Target, the cell division protein ZapA from Alphaproteobacteria: MPNVEIEIGGRTYEVACKQGEESYLQAAAKALNTEASALVSQIGRLPEARMLLMAGLMLADRTVSLQERVSAAEARLAELENIPAPKPERVEVPVIPRAVTDSLAELAARTEALAEQVDEKLRSEET

Starting design, a 64-residue minibinder: SDPFSAPELVIILKFLMRQLKSSEPDIDLARFLLSLIEKEAEEMPPEEFRSILEQARREFAAEN

Co-folded model of the target and the binder:
Amino acid sequence: MPNVEIEIGGRTYEVACKQGEESYLQAAAKALNTEASALVSQIGRLPEARMLLMAGLMLADRTVSLQERVSAAEARLAELENIPAPKPERVEVPVIPRAVTDSLAELAARTEALAEQVDEKLRSEET
Amino acid sequence: SDPFSAPELVIILKFLMRQLKSSEPDIDLARFLLSLIEKEAEEMPPEEFRSILEQARREFAAEN
């Protein structure tokens, strides 16, 4: 089983992979290292576990952003080709359970409440 | 359990904001991110958290 050397955030790892899959592994490592390199450039060297966690979160966030961009581009393409576009899922599509929407509203309200608590605490701590 | 630095918290806050505005949110991820932020906010001076929150809001607006 060949070993492939990859670099993530300035650290080197040796990973066993199936013969013939080395380029796939290297492409995946490059994607993760793009985020890890940006992280290290932005905030400096971190402990390994923290660097990997933050790089993973940054990659996950980019994935969600790219998915939204692909959906928008596909809708625009359908308009230009006079092909009926599927309805956007966020517009009255029963695919999104009500419990998910309610949970999102709750989390948004908690986030706003946290910000307000901090502002109120700062006002009461004047001087 | 090492505390997150201010730059790390800015990044985490931006991820939470993206989830809260997403058309396809990951609720478990959003809940996890918020719990991290709530824990850190309890353990730092309020003026420091306010600064972190404002920085995250500025960066999120610039990127979205």

The site lies along two helical stretches of ZapA. Binder helix 1 and the loop before it cover the first, which offers hydrophobic I43, M54, L57 and M58 alongside charged R50 and D61. Binder helices 2 and 3 follow the second, from V100 to E125, where nonpolar side chains are interspersed with R110, D119 and other charges. Both proteins start with an arginine at position 50. All structures here are computed, and the binding outcomes are judged from those models rather than measured.

If we introduce E to Q at position 8 and I to V at position 11, both in helix 1, the prediction is looser binding. Binder E8 forms a salt bridge with target R50, and I11 rests against target M54. Glutamine gives up the charge and valine shortens the hydrophobic reach. Either could matter, but the mutant cannot be placed reliably on the target.

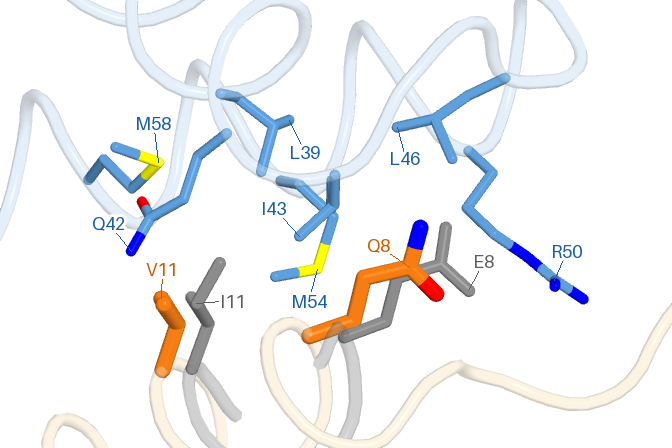
E to Q at position 8 and I to V at position 11 near target I43, R50 and M54, with old side chains gray, new ones orange and target residues blue. The close-ups each come from a single predicted structure, whose polar contacts are dashed; the text follows the consensus of the predictions, so the two can differ.

L to Y at position 16 is likely, relative to the running best, neutral for binding. This helix 1 leucine only grazes target T111, so there may be little to lose. The tyrosine model is too uncertain to show how the ring fits, and the starting design stays.

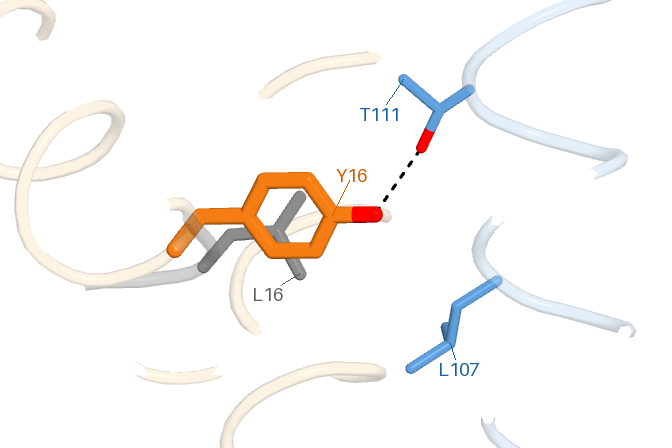
L to Y at position 16, beside target L107 and T111.

Honestly, the mutant with F to G at position 4 and I to H at position 27 looks like a step backward in predicted binding. F4, in the opening loop, lies against target R50 and L53, while I27 in helix 2 meets target V100, S103 and L104. Removing one hydrophobic side chain and making the other polar plausibly weakens both patches, though no dependable pose emerges.

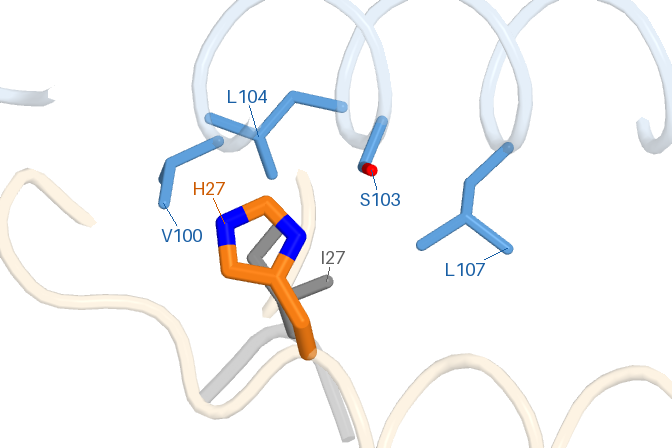
I to H at position 27, near target V100, S103 and L104.

With S to K at position 23 and E to R at position 47, we expect tighter binding. Loop position 23 only brushes target E68 and I96 with either residue. In helix 3, E47 sits near the like charge of target E125, whereas arginine removes that pairing and leans on target L122. Relief of repulsion is a reasonable explanation, although neither change is tested alone. Both are carried forward.

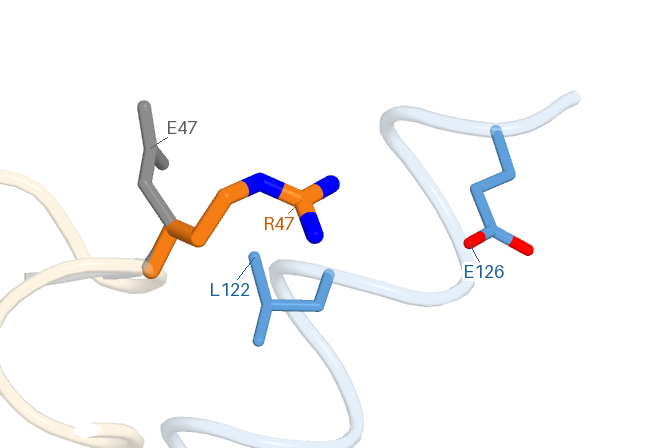
E to R at position 47, near target L122 and E126.

I to V at position 11 with F to W at position 49 is likely very detrimental to binding. Binder I11 contacts target M54, and F49 in helix 3 sits on target L114 and V118. Valine may fall short while tryptophan crowds its neighbors, but the modelled complex is too doubtful to tell.

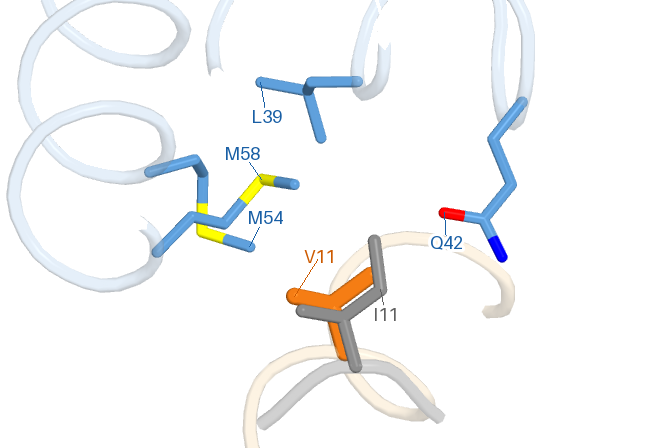
I to V at position 11, near target M54 and M58.

The mutant with Q to M at position 19 and R to K at position 50 looks like a large improvement in predicted binding. In helix 1, glutamine hardly reaches target V64, but nonpolar methionine settles against it. In helix 3, lysine keeps the contact with target L122 and pairs with D119, a salt bridge that arginine makes in the starting model but not in the running best.

Elsewhere, binder I11 gains target M58, and R18 gains target S65 and a salt bridge to E68, which loses its hydrogen bond to binder S22. The benefit may be spread over several contacts, and both changes join the running best.

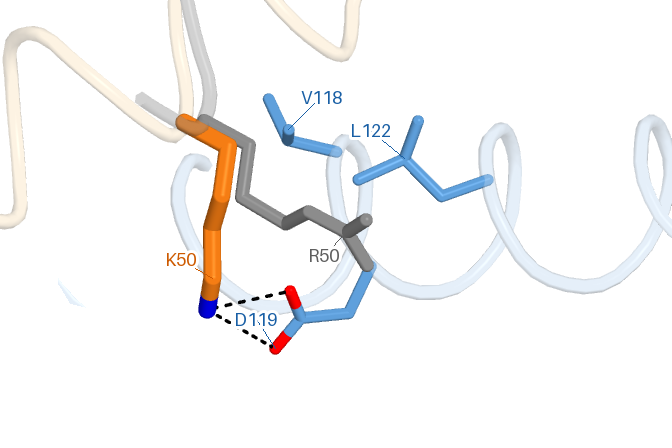
R to K at position 50, near target D119 and L122.

Introducing R to S at position 18 and P to M at position 46 gives much looser predicted binding. Binder R18 bridges target D61 and E68 from helix 1, which a short, neutral serine cannot do. P46, early in helix 3, rests on target K121 and L122, and its rigidity may help shape that end. With no trustworthy pose, the two effects cannot be separated.

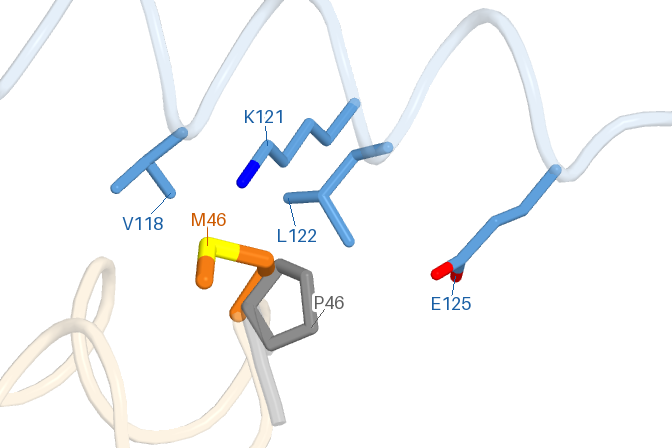
P to M at position 46, near target K121, L122 and E125.

A to W at position 30, in helix 2, is likely detrimental to binding. Alanine scarcely touches target L107, while tryptophan contacts L107 and A108 and hydrogen-bonds to T111. However, binder L20 loses target L107, P25 loses V100, and S35 loses its hydrogen bond to R110. The large ring seems to gain its contacts by displacing others.

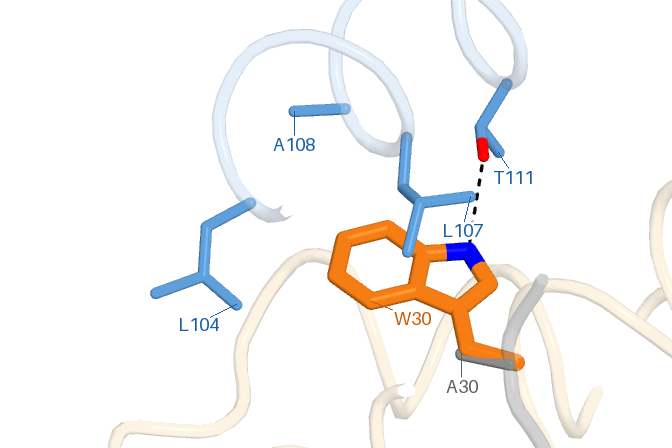
A to W at position 30, among target L107, A108 and T111.

Honestly, the mutant with F to L at position 4 and P to A at position 7 looks like a big step backward in the predictions. Leucine keeps target R50 but loses M54, and alanine at the start of helix 1 only skims target I43, where proline sits snugly. Binder P3 gains a backbone hydrogen bond to target R50, apparently too little to offset the thinner packing.

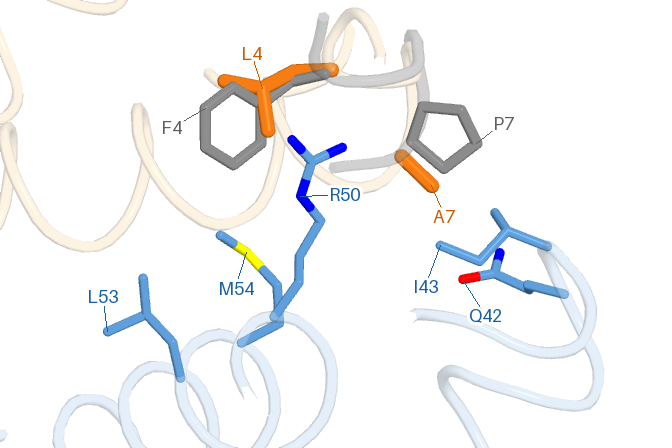
F to L at position 4 and P to A at position 7, near target I43, R50 and M54.

If we introduce D to E at position 2 and K to R at position 50, the models point to looser binding. Loop position 2 keeps its backbone hydrogen bond to target R50, and binder position 50 still meets target D119 and L122. Both charges are preserved too, so the contacts do not explain the drop.

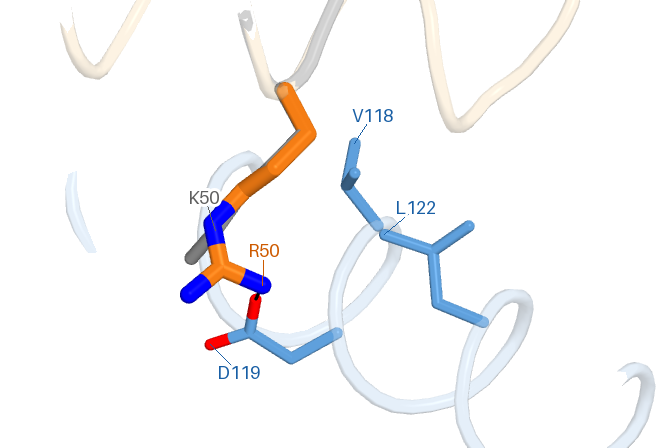
K to R at position 50, near target D119 and L122.

E to Q at position 24 is likely detrimental to binding. Neither residue makes a lasting target contact from this loop. Yet binder R31 loses its hydrogen bond to target S103 and salt bridge to E106, and S35 lets go of target R110, while F4 gains target L53. The glutamate may help position helix 2 indirectly.

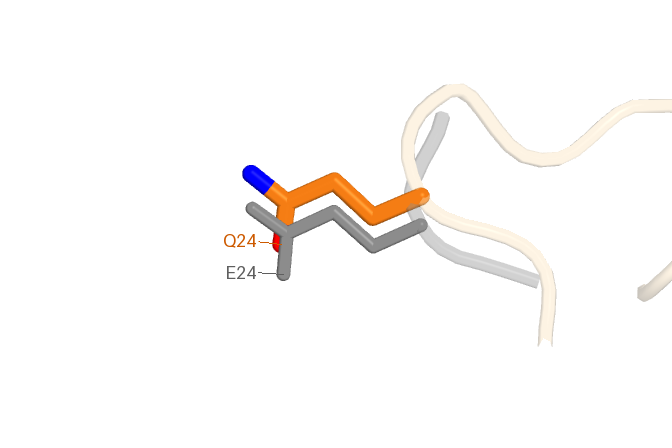
E to Q at position 24, with no target residue close enough to draw.

The mutant with F to L at position 4 and K to T at position 50 looks like a major setback for predicted binding. Leucine offers less surface to target R50 and M54, and threonine cannot replace the salt bridge from binder K50 to target D119. These remain chemical arguments, since the model finds no convincing placement.

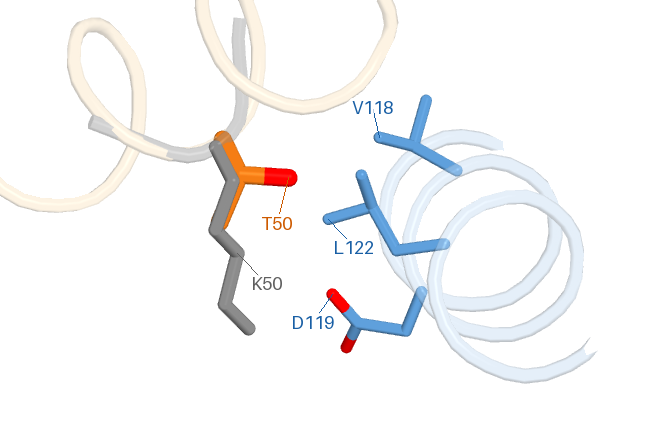
K to T at position 50, near target D119 and L122.

With E to Q at position 8 and L to H at position 16, we expect looser binding. Glutamine keeps the packing on target I43, R50 and M54 but trades the salt bridge to R50 for a hydrogen bond. Histidine adds a hydrogen bond to target T111. Binder F4 and L34 gain contacts, while R18 loses target E68, M19 loses V64 and R31 loses S103. Both mutants carrying Q8 fare worse, which suggests, without isolating it, a role for the charge.

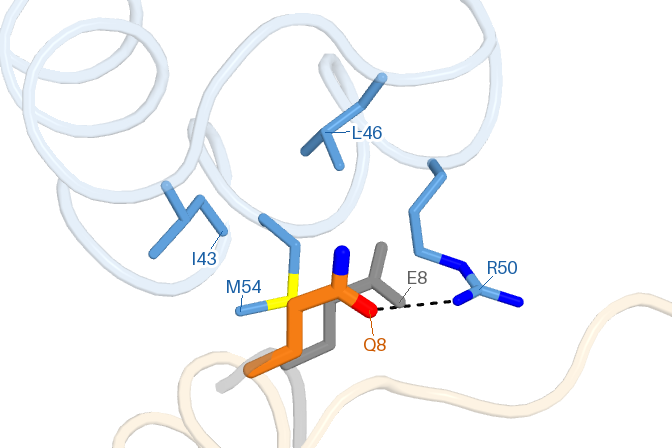
E to Q at position 8, near target I43, R50 and M54.

D to E at position 2 with A to G at position 30 is likely very detrimental to binding. Binder D2 holds target R50 through a backbone hydrogen bond, and A30 makes only glancing contact with target L107. Glycine might destabilize helix 2, but the pose is unresolved, and E2 also appears in an earlier unfavorable mutant.

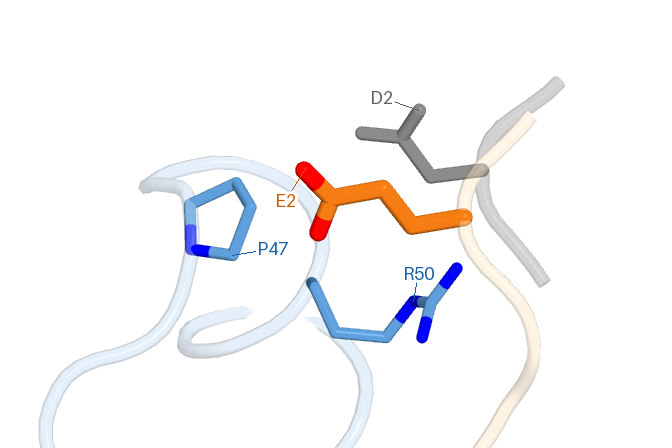
D to E at position 2, near target P47 and R50.

Honestly, the mutant with I to E at position 27 and K to A at position 50 looks like a long step backward in modelled binding. Glutamate hydrogen-bonds to target S103 but abandons the packing on V100 and L104, a poor setting for a charge. Alanine retains target L122 without the D119 salt bridge. Binder R18, M19 and P25 also lose contacts, so the weakening appears widespread.

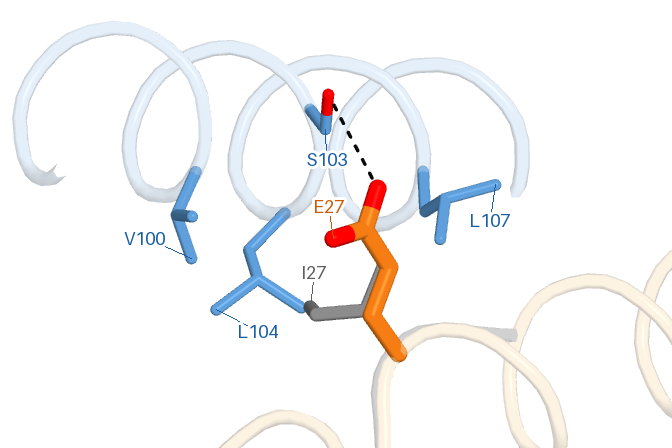
I to E at position 27, near target V100, S103 and L104.

If we introduce F to M at position 49, the prediction is tighter binding. Phenylalanine touches target L114 and V118, methionine only V118, so added contact is not the explanation. A slimmer, flexible side chain may let helix 3 sit more comfortably, consistent with the poor showing of the mutant containing W49. The methionine is carried forward.

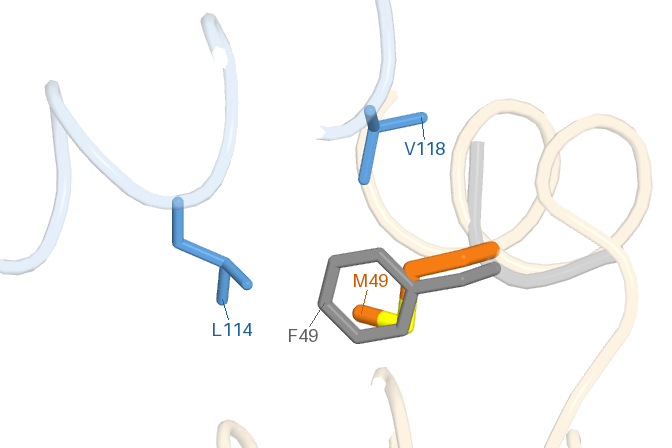
F to M at position 49, near target L114 and V118.

A to W at position 30, now alongside M49, is likely detrimental to binding. Tryptophan again reaches target L107, A108 and T111, and binder I12, I37 and L53 pick up contacts. But binder L20 and P25 again lose target L107 and V100, and I27 slips off S103. The repeated pattern suggests crowding, and alanine stays.

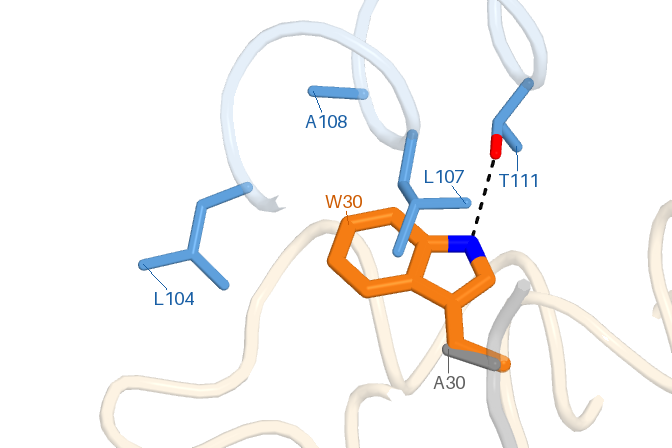
A to W at position 30, near target L104, L107, A108 and T111.

The best design overall combines Q to M at position 19, S to K at position 23, E to R at position 47, F to M at position 49 and R to K at position 50. Its modelled interface is confident, and its predicted binding is far better than that of the start.

Final design: SDPFSAPELVIILKFLMRMLKSKEPDIDLARFLLSLIEKEAEEMPPREMKSILEQARREFAAEN

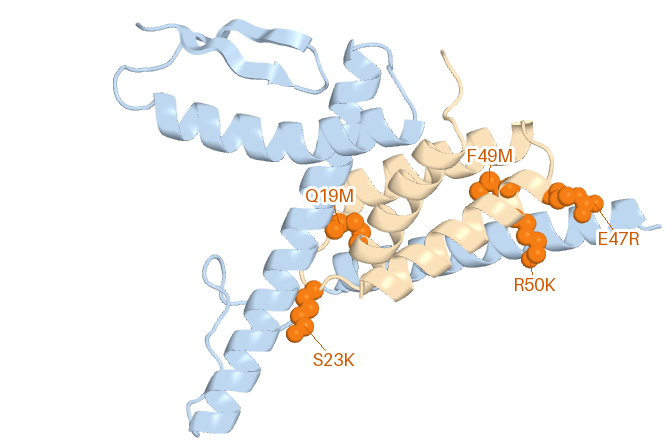
The final complex, with the target pale blue, the binder pale orange and side chains that differ from the start as orange spheres.

The predictions favor a binder that covers both stretches of ZapA with well-fitted nonpolar side chains and complementary charges. On the first, that means aromatic F4 with P7 and I11 over the target's I43, L53, M54 and M58, F15 on target L57, and methionine at position 19 against target V64. An acid at position 8 pairs with target R50, and arginine at position 18 spans target D61 and E68.

On the second, the models favor hydrophobic L20, I27 and L34 along target L104 and L107, with E38 opposite target R110. Helix 3 does best with P46, arginine rather than an acid at position 47, flexible methionine at position 49 on target V118, and lysine at position 50 beside target D119. Much of this rests on paired changes, and F15, L20, L34 and E38 are supported only by their modelled contacts.

The predictions argue against shrinking the hydrophobic contacts, making position 27 polar, or removing the salt bridges. The clearest warnings come from single changes: tryptophan at position 30 is disfavored despite its added contacts, and so is neutralizing E24, even though it has no steady contact with the target.